# Reading a minibinder's interface with a SiaC family protein

The starting design is a helical minibinder of 88 residues. It rests its first two helices against the target, a bacterial SiaC family regulatory phosphoprotein domain-containing protein.

Target sequence: MEKLHVAATKSTPEVLFDPETGELQISGESFPENSFEFYKPILSWISRFLAVERRPVVLTVHFIYLNTGSTKCIMDILDLFEEAHVAGRSVEIRWQYDAENDRALETAEEFREEVTLPFRILAIDTAS

Starting design: SHRLLLLLKNLTQDALGGNRPEVLRQWRQVIASDYPRDTAEDIDRLFEDFMATVERAAEAHGRGNVEAVIRQVQREMAPRIEAVRRAR

Every structure and binding outcome here comes from a structure prediction model, and none is measured in an experiment.

On binder helix 1, L6 and L7 lie against the target's M75, while N10, L11 and D14 gather around its T68. Binder H2, R3 and K9 face an acidic rim made of target D79, E106, E110 and E114, and binder Q13 hydrogen-bonds to target R103. On binder helix 2, Q26 and Q29 make hydrogen bonds to the target's backbone, and V30 and D34 meet the target's K72.

Each trial mutates the binder and compares it with the reference, the best design so far, which at first is the starting design.

## Trial 1: R3→I

R3→I, near the beginning of helix 1, makes the design less likely to bind, by the model. The arginine forms salt bridges with target D79 and E114, lies against target M75 and hydrogen-bonds to its backbone. Isoleucine keeps only the nonpolar contact. Binder L6 and L7 also lose M75, though new contacts appear with target T71 and E33. The cost may come from the lost charge pairs, from a poor fit of the short, branched side chain, or from both. R3 stays.

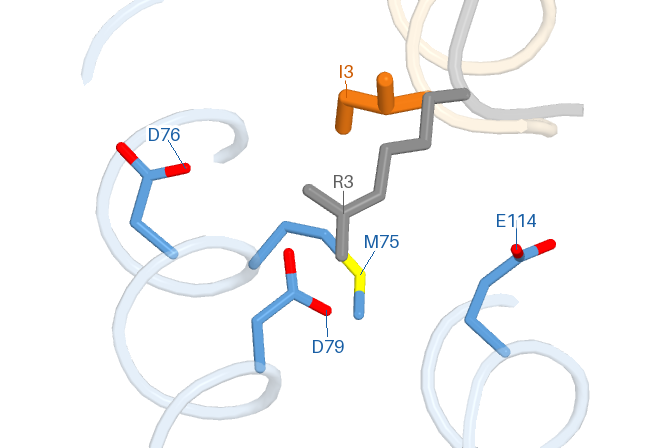
R3→I with target M75, D76, D79 and E114, showing the old side chain in gray, the new one in orange and the target's residues in blue. Each close-up shows one of several predicted models, with close polar atoms joined by dashes; the text follows the consensus of the predictions, so the two can differ.

## Trial 2: E22→N

With E22→N on helix 2, predicted binding is about as likely as before. The glutamate only grazes target N67, and the shorter, neutral asparagine has no lasting contact with the target. A position this peripheral probably has little to gain or lose, and the reference is unchanged.

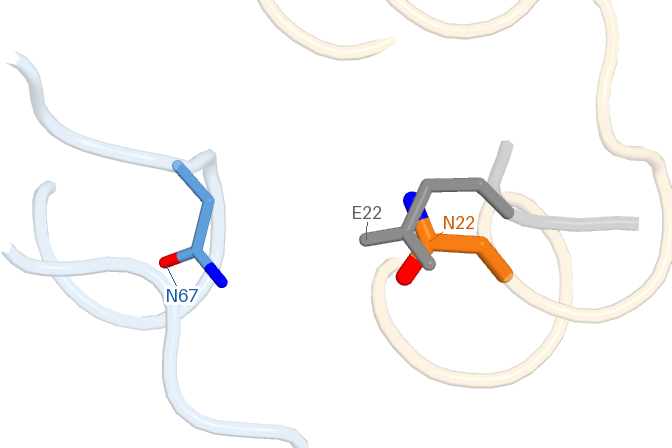
E22→N beside target N67.

## Trial 3: K9→R

The model finds K9→R, on helix 1, less likely to bind. Lysine pairs with target E106 and E110, whereas arginine pairs with E110 alone. New contacts from binder N10 to target T71 and from binder V66 to target R103 do not make up the difference. Since the charge is the same, geometry is the likely cause: lysine's compact amino group may sit better between the glutamates than arginine's broad, flat tip. K9 is kept.

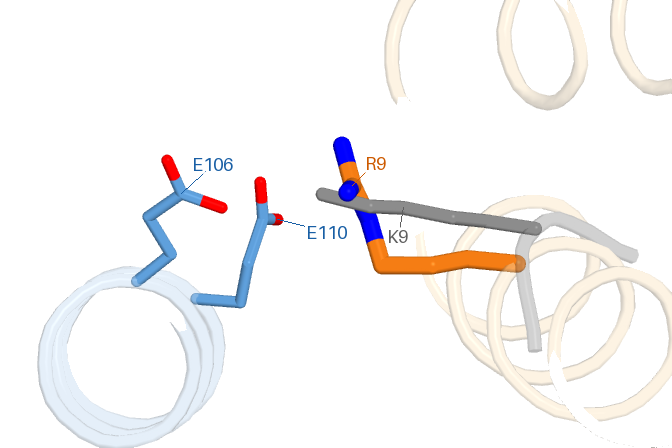
K9→R with target E106 and E110.

## Trial 4: Q26→D

Q26→D on helix 2 lowers the predicted likelihood of binding. Glutamine rests on target T68 and hydrogen-bonds to the backbone of target G69, while the shorter aspartate hardly reaches T68. One turn along, binder Q29 loses its hydrogen bonds to the backbone of target E33 and S35. Binder H2 and R3 gain contacts on the acidic rim, but the loosening of helix 2 appears to matter more. The mutation is dropped.

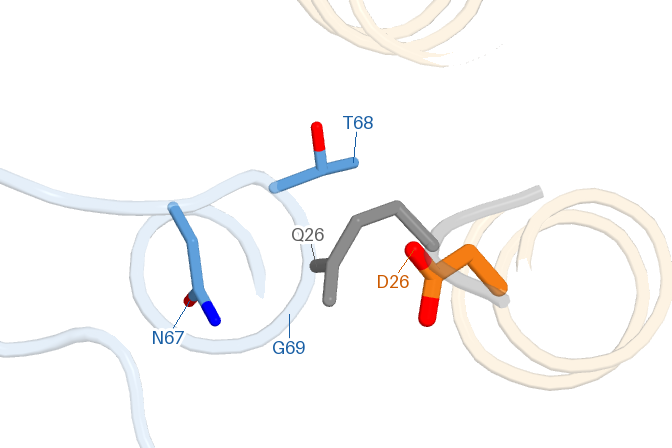
Q26→D with target N67, T68 and G69.

## Trial 5: D34→M

D34→M, further along helix 2, gives a design that is more likely to bind, by the model. The aspartate's salt bridge with target K72 disappears, and methionine finds no consistent partner in this structure. Elsewhere, binder L7 gains contact with target T71, and binder V30 loses K72. These contacts do not readily explain the gain, but they show that a salt bridge can be dispensable. The design with M34 becomes the reference.

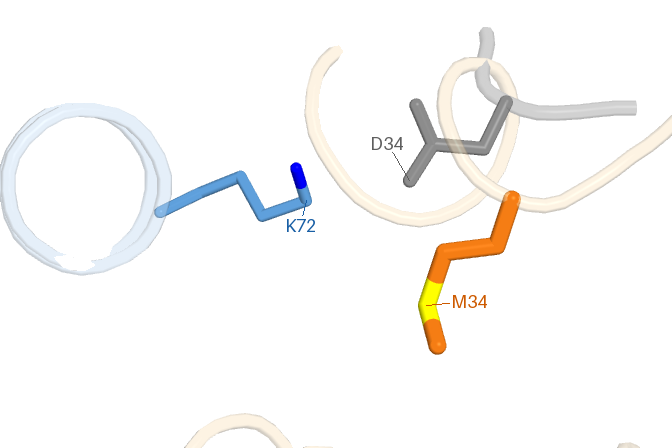
D34→M beside target K72.

## Trial 6: S33→W

After S33→W on helix 2, the model rates binding as less likely. Serine touches target F36, and tryptophan extends that contact to target K72 and C73. At the same time, binder Q29 loses its hydrogen bond to the backbone of target S35. The bulky ring may nudge the helix out of position, so that it covers more surface with a poorer fit. The reference keeps S33.

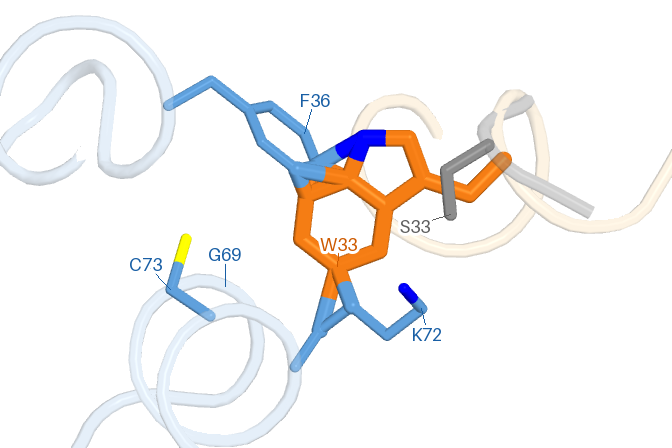
S33→W with target F36, G69, K72 and C73.

## Trial 7: L7→V

L7→V on helix 1 leaves the design less likely to bind in the prediction. Leucine nestles against target T71, K72 and M75. Valine, a carbon shorter, only brushes target T68 and M75. Binder L6 picks up target E114 and binder V30 regains K72, yet valine seems too small to fill the space leucine leaves. L7 stays.

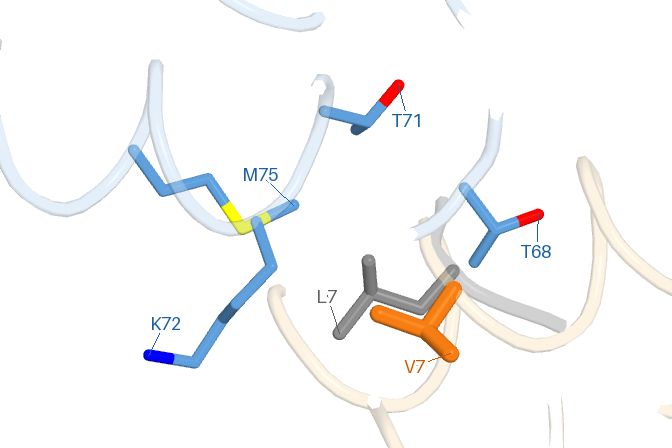
L7→V with target T68, T71, K72 and M75.

## Trial 8: R3→L

By the model, R3→L is about as likely to bind as the reference. Leucine gives up the salt bridges to target D79 and E114 and lies against target K72 and M75. It also removes a positive charge that, in this reference, sits close to that of K72. Added packing and relief from repulsion may offset the lost pairs.

Isoleucine in trial 1 loses the same bridges, and in both trials binder L6 and L7 lose M75, so neither loss alone explains the earlier drop. Leucine's shape may suit the helix better, although the references also differ at binder position 34. With no gain, R3 remains.

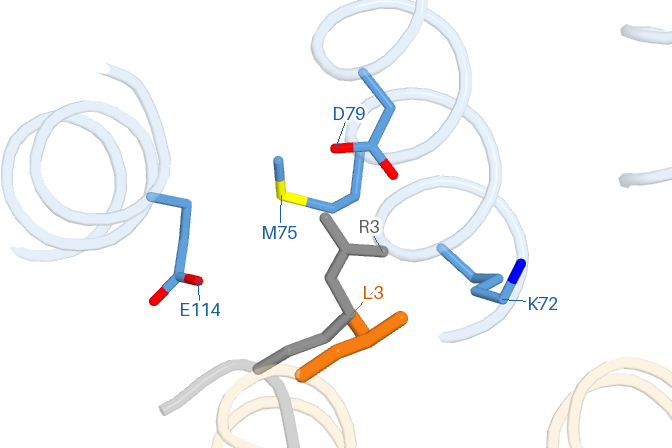
R3→L with target K72, M75, D79 and E114.

## Trial 9: L11→F

L11→F on helix 1 raises the modelled likelihood of binding. Leucine and phenylalanine both lie against target T68, and the only other change is that binder V30 returns to target K72. The larger ring may cover the threonine more fully or help seat the neighboring helix, though such similar contacts leave the cause uncertain. F11 joins M34 in the reference.

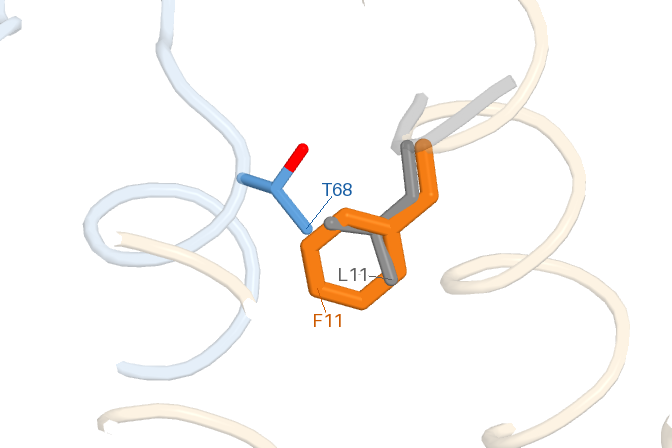
L11→F beside target T68.

## Trial 10: H2→R and L6→F

Together, H2→R and L6→F on helix 1 make binding more likely, according to the model. At binder position 2, histidine's hydrogen bond to target E114 gives way to a salt bridge between arginine and target E113. At position 6, phenylalanine keeps leucine's contacts with target M75 and E110 and also reaches target T71 and F111.

Each change is chemically reasonable, with a positive charge facing the acidic rim and an aromatic ring meeting methionine and another ring. Because they come together, neither can be credited alone. Both are carried forward.

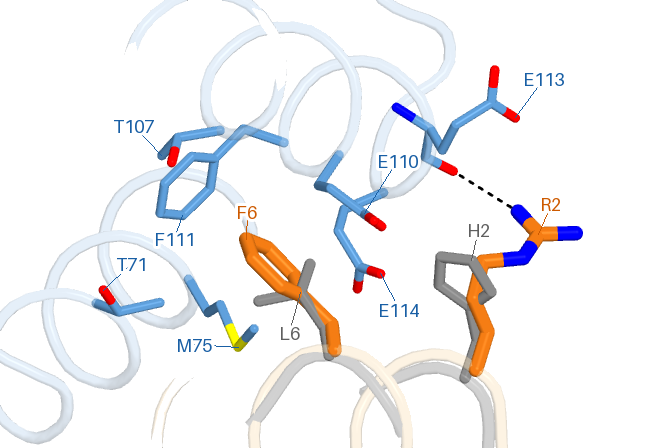
H2→R and L6→F with target T71, M75, T107, E110, F111, E113 and E114.

## Trial 11: Q13→E

Q13→E on helix 1 leaves the predicted chance of binding essentially level. Glutamine lies against target R103 and hydrogen-bonds to it, and glutamate replaces these contacts with a salt bridge. Charged groups must shed some bound water to pair, which may cancel the added attraction. The reference retains Q13.

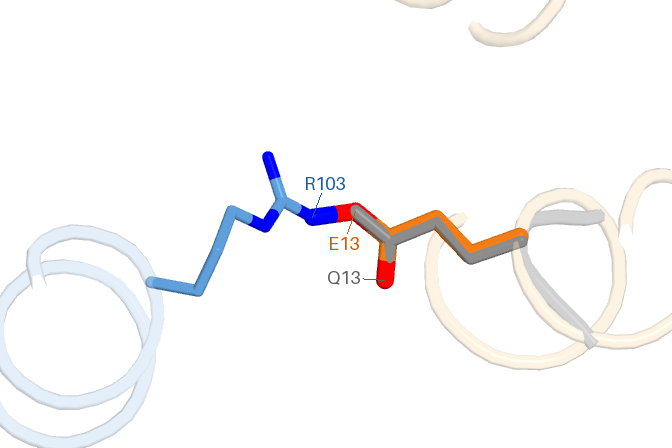
Q13→E beside target R103.

## Trial 12: L7→S

With L7→S, the design is far less likely to bind, by the model. Leucine's packing against target K72 and M75 vanishes, and the small, polar serine makes only glancing contact with target T68. Binder V30 loses K72 as well. Extra contacts from binder R2 and K9 to the acidic rim do not rescue the design. Read alongside valine, this suggests that position 7 needs a nonpolar side chain long enough to reach the target. The mutation is discarded.

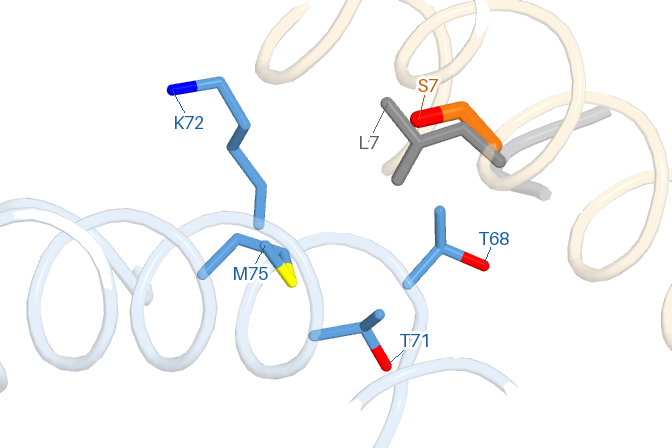
L7→S with target T68, T71, K72 and M75.

## Trial 13: Q29→W

Q29→W on helix 2 comes out less likely to bind in the model. Like glutamine, tryptophan lies against target N34 and F36, but it lacks the hydrogen bonds to the backbone of target E33 and S35. Binder Q26 also loses its bond to target N67. Glutamine's amide can both donate and accept hydrogen bonds, which probably suits this stretch of backbone better than a large ring does. Q29 is kept.

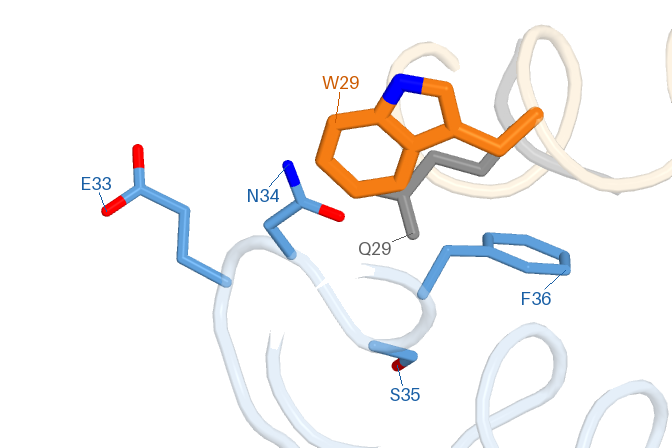
Q29→W with target E33, N34, S35 and F36.

## Trial 14: L7→I

L7→I makes no clear difference to the predicted likelihood of binding. Isoleucine keeps the contact with target M75 and leans on target T68 in place of K72. It branches near the backbone, as valine does, but matches leucine in size, so nonpolar bulk appears to matter more here than the branching pattern. The reference continues with L7.

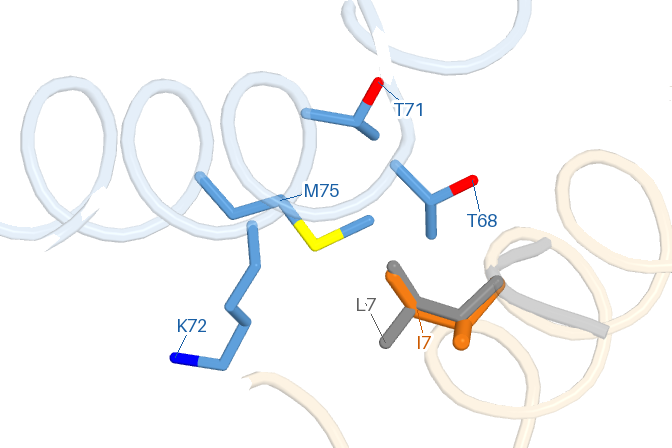
L7→I with target T68, T71, K72 and M75.

## Trial 15: Q26→T

The model judges Q26→T roughly as likely to bind as the reference. Here glutamine hydrogen-bonds to target N67 and to the backbone of target E33 and G69, and threonine trades these bonds for packing against target T68. Binder Q29 shifts a hydrogen bond from target E33 to N34, and binder V30 gains target F36, while binder Q13 and R25 lose some packing.

The hydrogen bonds of Q26 thus look replaceable. Aspartate's drop in trial 4 may instead reflect its charge, its scant packing or the loss of the bond from binder Q29 to target S35, which survives here. Q26 stays.

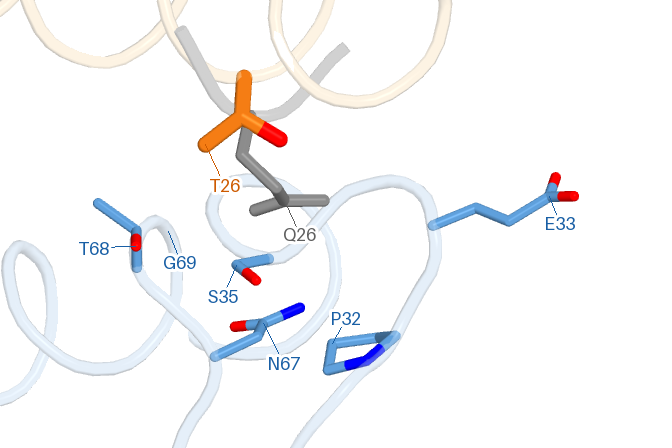
Q26→T with target P32, E33, S35, N67, T68 and G69.

## Trial 16: Q13→F

Q13→F is neither clearly more nor less likely to bind, by the model. Phenylalanine loses glutamine's hydrogen bond to target R103 but still lies against that residue, as aromatic rings often do with arginine. An amide, an acid and a ring all fare alike, which suggests a tolerant position. The reference is unchanged.

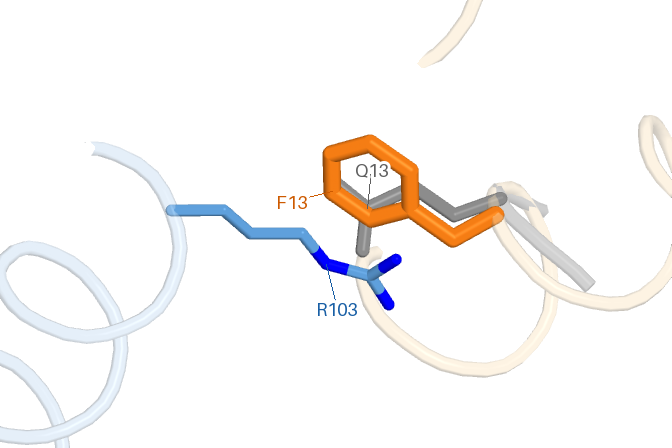
Q13→F beside target R103.

## Trial 17: R2→Y and Q29→Y

Combining R2→Y on helix 1 with Q29→Y on helix 2 makes predicted binding less likely. Binder Y2 rests against target E113 without arginine's salt bridge. Binder Y29 keeps target F36 but loses N34 and the hydrogen bonds to the backbone of E33 and S35. Nearby, binder R25 and Q26 lose contacts with target E33 and N67, respectively. The change at position 29 resembles that seen with tryptophan, but the cost cannot be divided between the mutations. Neither is kept.

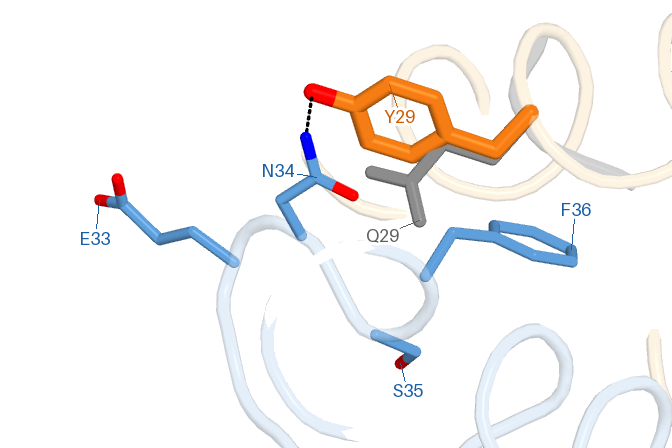
Q29→Y with target E33, N34, S35 and F36.

## The final design

The best design in the series is the reference from trial 10, which carries H2→R, L6→F, L11→F and D34→M. By the model, it is far more likely to bind than the starting design, and its interface is predicted with confidence. In this complex, binder M34 does lie against target K72, alongside binder L7 and V30.

Final sequence: SRRLLFLLKNFTQDALGGNRPEVLRQWRQVIASMYPRDTAEDIDRLFEDFMATVERAAEAHGRGNVEAVIRQVQREMAPRIEAVRRAR

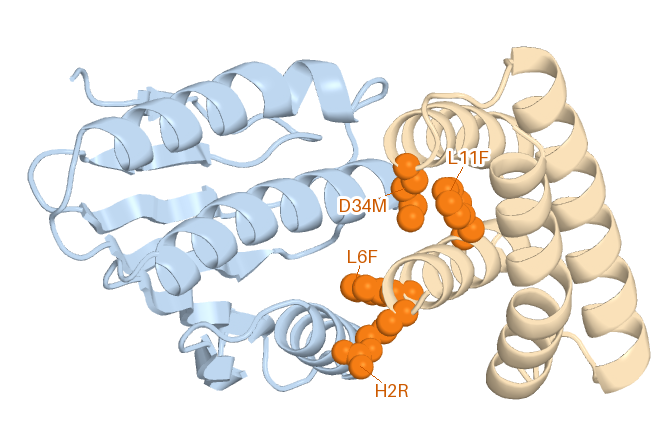
The whole final complex, with the target in pale blue, the binder in pale orange and the side chains that differ from the start as orange spheres.

## What this target wants from a binder

The predictions favor a nonpolar face on helix 1, laid across target T68, T71, K72, M75 and F111. Binder position 7 needs the bulk of leucine or isoleucine. Phenylalanine is preferred to leucine at position 11, and phenylalanine at position 6 is favored in combination with arginine at position 2.

Around that face, the best design sets positive side chains against the target's acidic rim. Binder position 9 does better with lysine, which reaches target E106 and E110, while position 3 accepts either arginine or leucine.

On helix 2, the predictions favor glutamine at position 29, and every variant that loses its hydrogen bond to the backbone of target S35 fares worse. They also prefer a small residue at binder position 33 and methionine over aspartate at 34. Position 26 takes glutamine or threonine, and positions 13 and 22 tolerate the changes tried.

The choices to avoid in the binder, by the model, are valine and especially serine at position 7, large rings at 29 or 33, aspartate at 26, arginine at 9 and isoleucine at 3.